The target is muconolactone Delta-isomerase: MALFHVRMDVAIPRDLDPKVRDETIAKEKAYSQELQRSGKWPEIWRIVGQYSNISIFDVESADELHEILWNLPLFPYMNIEIMPLTKHGSDVK

The starting antibody Fv, numbered sequentially along each chain, is: VH: QVQLQQSGAELSKPGASVKMSCKASGYSIFTYTMHWIKQRPGQGLEWIGYIDLSRGKIEYNQNFKDKATLTADKSSSTAYMELSSLTSEDSAVYYCARKFFGFDYWGQGTTLTVSS VL: DIQLTQSPSSLAVSAGDNVTMSCKSSQSLVYSDDDDNLLAWYQQKPGQSPKLLIYWAYLRESGVPDRFTGSGSGTDFTLTISRVQVEDLAIYYCHQYLKQNTFGGGTKLEIK

Structure prediction before any mutation:
Amino acid sequence: MALFHVRMDVAIPRDLDPKVRDETIAKEKAYSQELQRSGKWPEIWRIVGQYSNISIFDVESADELHEILWNLPLFPYMNIEIMPLTKHGSDVK
Amino acid sequence: QVQLQQSGAELSKPGASVKMSCKASGYSIFTYTMHWIKQRPGQGLEWIGYIDLSRGKIEYNQNFKDKATLTADKSSSTAYMELSSLTSEDSAVYYCARKFFGFDYWGQGTTLTVSS
Amino acid sequence: DIQLTQSPSSLAVSAGDNVTMSCKSSQSLVYSDDDDNLLAWYQQKPGQSPKLLIYWAYLRESGVPDRFTGSGSGTDFTLTISRVQVEDLAIYYCHQYLKQNTFGGGTKLEIK
């Protein structure tokens, strides 16, 4: 298993059909919920004041993370920054 | 493309065991759990259990806890289900299915016939 | 255990009709807020594997015609098929995936 810090910044075009927008947002929530339920996406936090999040993914590999991020319903409207993580030597867990 | 290819039909005697397979292709097997579902002739669907290859977790419907054993081989992307102590009640079609939003992909089914 | 009760058990309609079928759950299927009900609908044509139609009670799976509509929340759910086609002859199952997995008994749709 490998840990990744991921920042996602979302900018949905203002002229996107409202039906398409609302459906895509609902599918995005359903997608993230299933990954959270499965333990692949253990943390998701709102960046205060922005349509953005910071998240922690716990996945098998970078290839799996890539597949997960690429298939996000809102992927076409995202800027994504990824930082691989490992256990810190000061961690008492 | 996502495909779940199941092993062929089985004919067995009461009291025997049978092991059937489900080979997954076209997706990352670590992202999705693999489920097994039973359907007796002319009847509804009954969930048996699942295996999570990434977490090593297996969960069974209590009704199948002493009947079914789920395993998998990560290197071949193949899930297995063994049914033990077969009776005529075990005659059914058995599906494997990938779960994400419900069961979004299903195998073609494996027919098991248990006859004396 | 969460029990699902589907009604009617069967119905027959003419092509072009609108059809509604019910799925009732013994417990609420809401996961975190009102719009995340963990309920799915499947179509099983004769001799075929089930096919996912709807998840999250109302979200249509890719490739499913928009004449299939899921609705409801909490314990009461509905699948509506508008302008029913001959190829819609099937058994329809609801499925809860909040706690393990349970299927309803099915509703058989016939085209007369």

All structures and changes in binding are computational predictions, unconfirmed by measurement.

Against the target, the first candidate, heavy Y27K with light D35E and L38N, is predicted to perform worse than the starting design, which remains the reference. Light Asn38 hydrogen-bonds to target Arg37 where leucine packed against it, while the other mutated sites make little contact. The lost packing may matter, but the mutations cannot be separated.

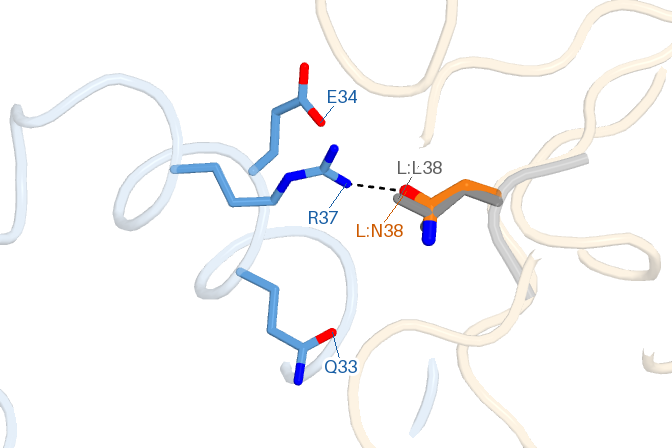
Light L38N (old side chain gray, new orange) beside target Gln33, Glu34 and Arg37 (blue). Throughout, dashed lines are the polar contacts of just the one model drawn; some don't hold up in repeat predictions, and the text doesn't count them.

With light Y31D, the predicted association seems to deteriorate. This CDR-L1 tyrosine lies against target Gln33 and Arg37. Aspartate forms a salt bridge with Arg37 but gives up that packing, and light Asp33 loses its bridge to target Lys29. Charge pairing apparently cannot replace the ring.

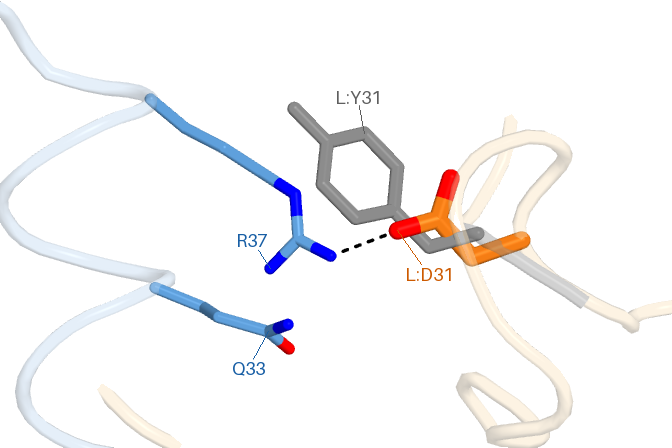
Light Y31D with target Gln33 and Arg37.

The heavy S28Y variant, modelled in complex with the target, is seemingly a stronger binder and becomes the reference. In CDR-H1, serine only grazes target Glu64 and Glu67, whereas tyrosine rests against both and Asp63. A large ring probably helps by covering more of this acidic helix.

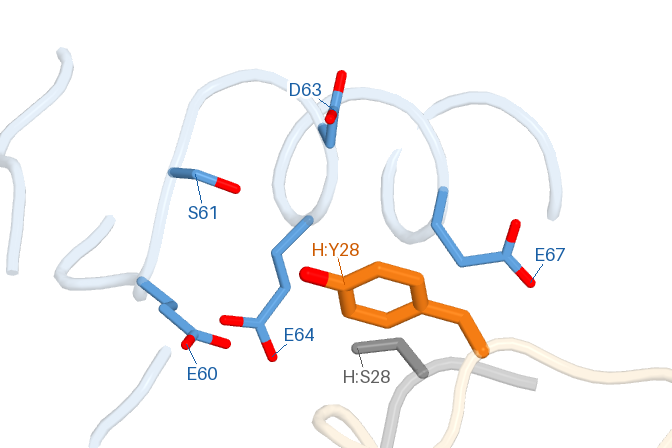
Heavy S28Y with target Asp63, Glu64 and Glu67.

The form with heavy F100Y and light D36N is predicted to perform worse than the reference. In CDR-H3, Phe100 contacts target Tyr31, Glu34 and Leu35; tyrosine adds a hydrogen bond to Tyr31 but leaves the other two. Light Asn36 preserves the hydrogen bond to target Gln33. The hydroxyl may suit this partly nonpolar site poorly, though its effect is not isolated.

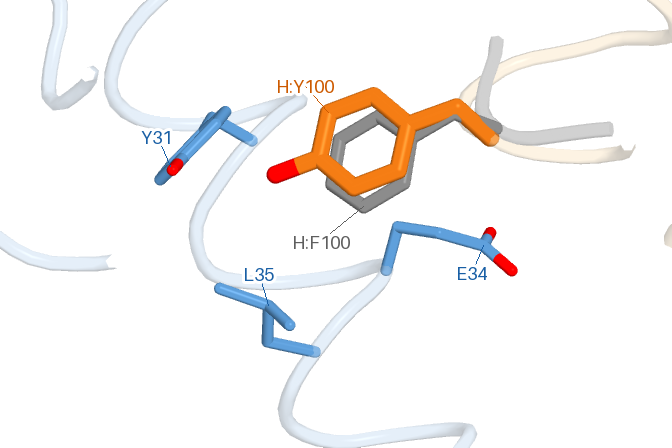
Heavy F100Y with target Tyr31, Glu34 and Leu35.

With heavy Y28T and light D33K and Y97R, the predicted association deteriorates sharply. Heavy Thr28 replaces broad ring contact with a hydrogen bond to target Glu67, and light Lys33 forfeits the salt bridge to target Lys29. Light Arg97 pairs with target Glu34 but puts positive charge beside Arg37, to which tyrosine made a backbone hydrogen bond. Each could contribute.

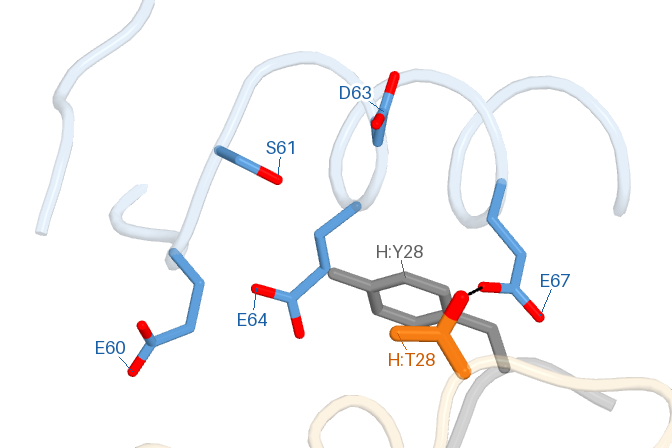
Heavy Y28T with target Asp63, Glu64 and Glu67.

The candidate combining heavy F101V and light D36S is modelled as a stronger binder, and both mutations are carried forward. Heavy Val101 keeps contact with target Ala30 and Tyr31 but releases Glu34, while light Ser36 gives up the hydrogen bond to target Gln33. Elsewhere, heavy Lys99 pairs with target Glu34, heavy Tyr32 bonds to target Glu67, and light Tyr55 meets target Ala30. The smaller side chains may let their neighbours settle closer.

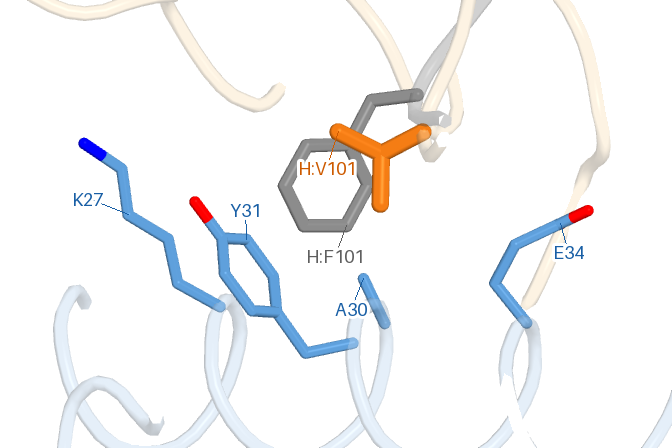
Heavy F101V with target Ala30, Tyr31 and Glu34.

Against the target, the form with heavy Y32R and K99H and light L59W is predicted to perform far worse than the reference. The mutations replace the partners of target Glu67 and Glu34, and enlarge the leucine lying against target Ala26 and Lys27. The candidate cannot be placed reliably on the target, so the cause is unresolved.

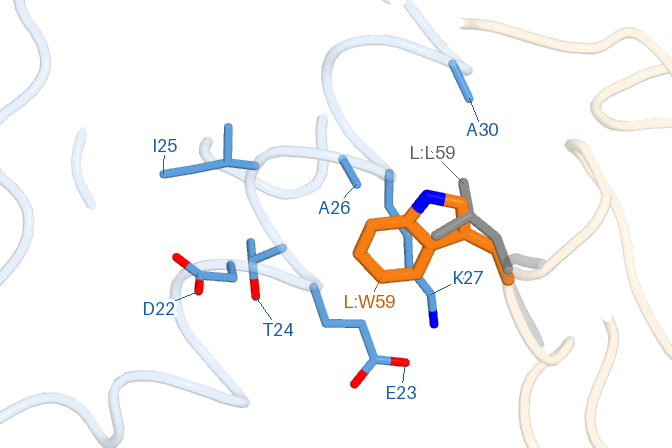
Light L59W, laid onto the earlier design's pose, with target Ala26 and Lys27.

With light Y31K, the modelled association seems to weaken. Lysine only brushes target Arg37 and leaves Gln33, and light Tyr97 loses its backbone hydrogen bond to Arg37. Since aspartate also fares poorly here, the missing ring is a likelier explanation than charge alone.

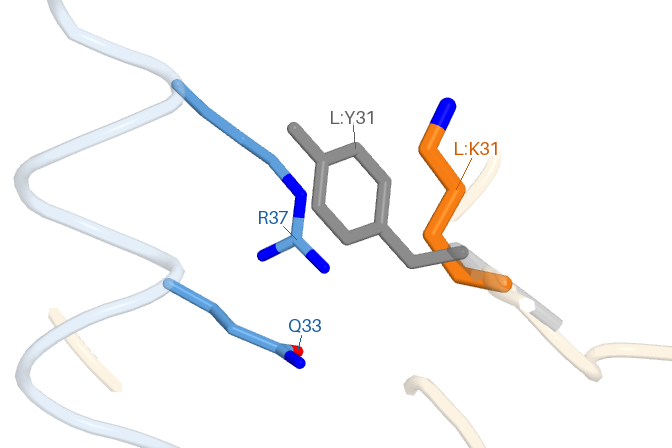
Light Y31K with target Gln33 and Arg37.

The light Y55D variant, modelled in complex, is seemingly a much weaker binder. This framework tyrosine rests on target Ala30, whereas aspartate makes no lasting contact. Heavy Phe100 also loses contact with target Glu34. A short, charged side chain probably cannot cover the nonpolar alanine or support the neighbouring loops.

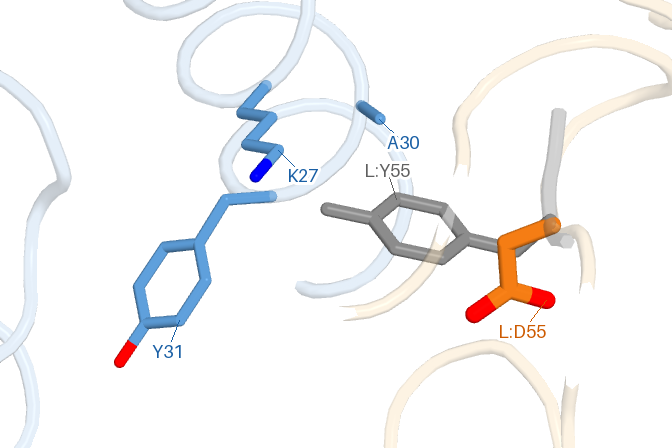
Light Y55D with target Lys27, Ala30 and Tyr31.

The form with heavy R55G and light Y31Q and L38Q is predicted to perform far worse than the reference. Glycine removes a CDR-H2 salt bridge to target Asp58. Light Gln31 still touches target Arg37 but not Gln33, and light Gln38 loses the leucine's contact with Arg37. These losses on both chains plausibly add up.

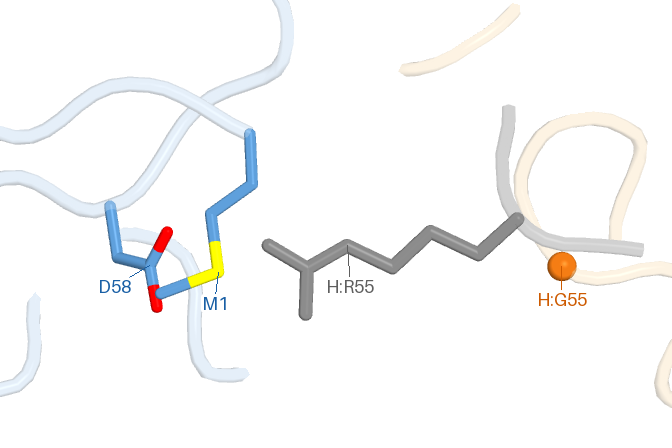
Heavy R55G with target Met1 and Asp58.

With heavy Y28W and F30L, the predicted association seems to hold, and the reference is retained. Tryptophan covers target Asp63 and Glu67, though it lacks the tyrosine's contact with Glu64 and hydrogen bond to Ser61. Leucine, like phenylalanine, touches target Glu60 and makes a backbone hydrogen bond to Lys40. Both positions appear to tolerate another bulky residue.

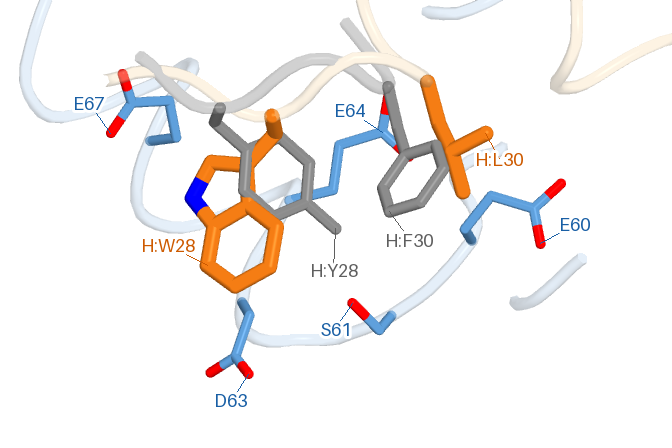
Heavy Y28W and F30L with target Glu60, Ser61, Asp63, Glu64 and Glu67.

The light Y31R variant is modelled as a weaker binder. Arginine hydrogen-bonds to target Gln33 and pairs with Glu34, but lies against the like-charged Arg37. Meanwhile, heavy Lys99 loses its own bridge to Glu34, and heavy Arg55 its bridge to target Asp58. The new polar contacts seem to come at the expense of existing ones, again favouring the neutral ring.

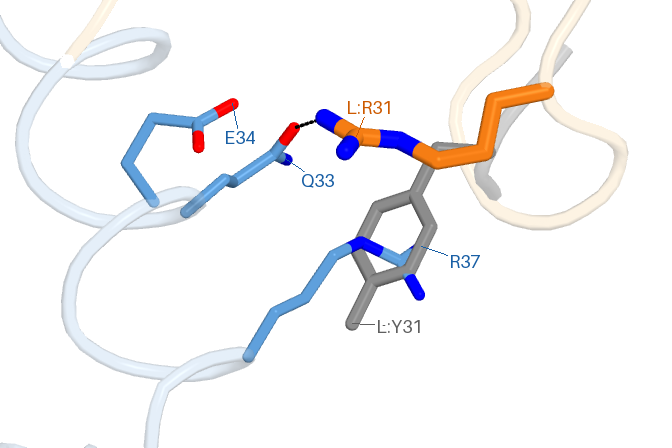
Light Y31R with target Gln33, Glu34 and Arg37.

Against the target, the heavy Y32H form is predicted to perform on a par with the reference, which stays unchanged. Histidine drops the hydrogen bond to target Glu67 and finds no stable partner, while heavy Val101 gains contact with target Glu34. The lost bond probably contributes little.

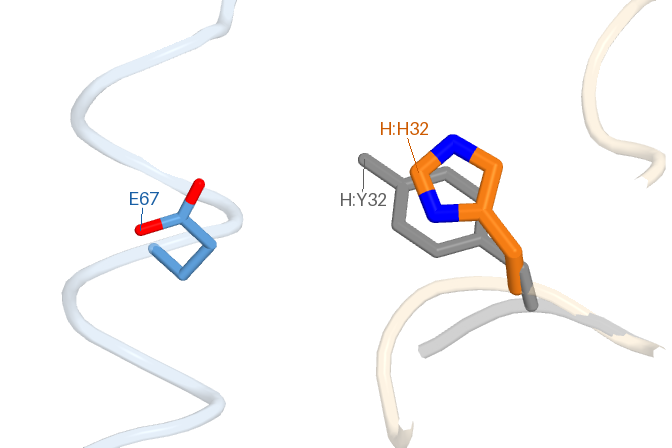
Heavy Y32H with target Glu67.

With heavy F30H and D52Y and light R60W, the predicted association seems to improve, making this candidate the reference. Heavy His30 preserves the contacts with target Lys40 and Glu60. Heavy Tyr52, replacing an unengaged aspartate, hydrogen-bonds to the side chain and backbone of target Ser38 and lies against Ser38 and Lys40. Light Trp60 keeps the backbone hydrogen bond to target Lys27 and adds contact with Glu23. The added aromatic surface may outweigh the loss of salt bridges from heavy Arg55 and Lys99, although no mutation can be credited alone.

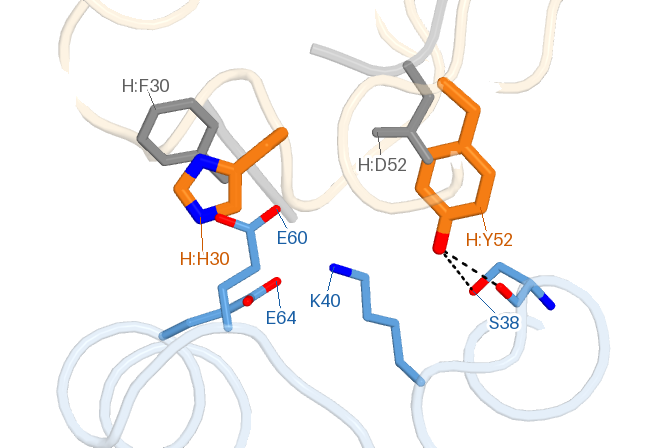
Heavy F30H and D52Y with target Ser38, Lys40 and Glu60.

The variant with heavy R55Q and light S32R and Y55Q is modelled as a much weaker binder. In the reference, heavy Arg55 bonds to the backbone of target Gly39 and Asp58, light Ser32 bonds to target Gln33, and light Tyr55 covers target Ala30. No dependable binding mode emerges, so new contacts cannot be assessed, but the result agrees with the earlier cost of replacing light Tyr55.

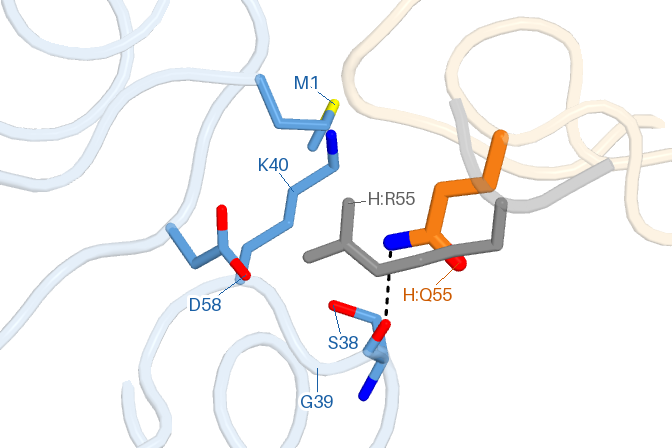
Heavy R55Q with target Gly39, Lys40 and Asp58.

The form with heavy F100Y and light Y31K and L38E is predicted to perform worse than the reference. Here heavy Tyr100 retains the phenylalanine's contacts, so the light chain mutations are the likelier cause. Light Lys31 puts positive charge against target Arg37, while light Glu38 abandons Arg37 and sits near the like-charged target Glu34.

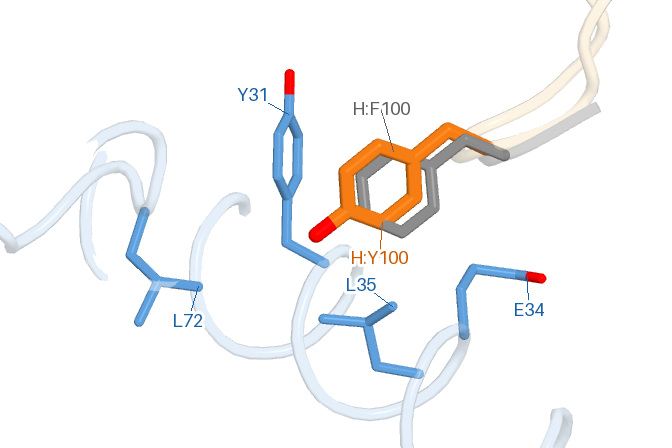
Heavy F100Y with target Tyr31, Glu34 and Leu35.

The best design carries heavy S28Y, F30H, D52Y and F101V with light D36S and R60W. It has a confidently modelled interface and is predicted to bind far better than the starting design: VH: QVQLQQSGAELSKPGASVKMSCKASGYYIHTYTMHWIKQRPGQGLEWIGYIYLSRGKIEYNQNFKDKATLTADKSSSTAYMELSSLTSEDSAVYYCARKFVGFDYWGQGTTLTVSS VL: DIQLTQSPSSLAVSAGDNVTMSCKSSQSLVYSDDDSNLLAWYQQKPGQSPKLLIYWAYLWESGVPDRFTGSGSGTDFTLTISRVQVEDLAIYYCHQYLKQNTFGGGTKLEIK

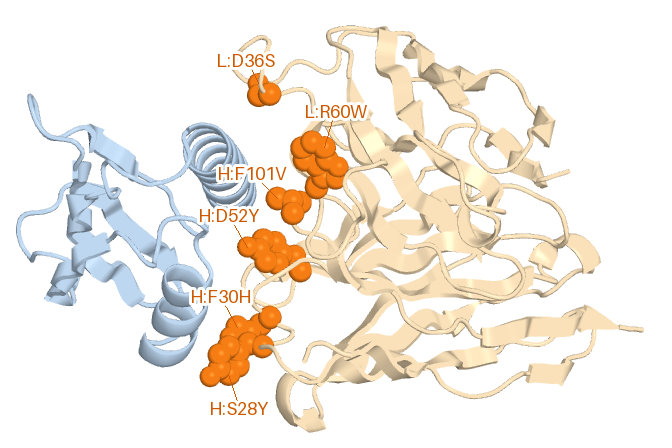
The final complex, with the target pale blue, the binder pale orange and the mutated side chains as orange spheres.

Although much of this target surface is charged, the predictions favour covering it with large, uncharged side chains. The clearest cases, each supported by single mutations, are tyrosines at heavy 28 over target Asp63, Glu64 and Glu67, at light 31 against target Gln33 and Arg37, and at light 55 on target Ala30.

Combined mutations give less direct support for heavy Tyr52 at target Ser38 and Lys40, light Trp60 at target Glu23, and a compact heavy Val101 and light Ser36. They also favour keeping heavy Phe100 near target Tyr31 and Leu35, light Leu38 against target Arg37, heavy Arg55 at target Gly39 and Asp58, and light Asp33 opposite target Lys29. Heavy 30 and 32 appear more permissive. The predictions argue against trading a well-seated ring for a charged side chain, even one that forms a salt bridge, and against adding positive charge beside target Arg37.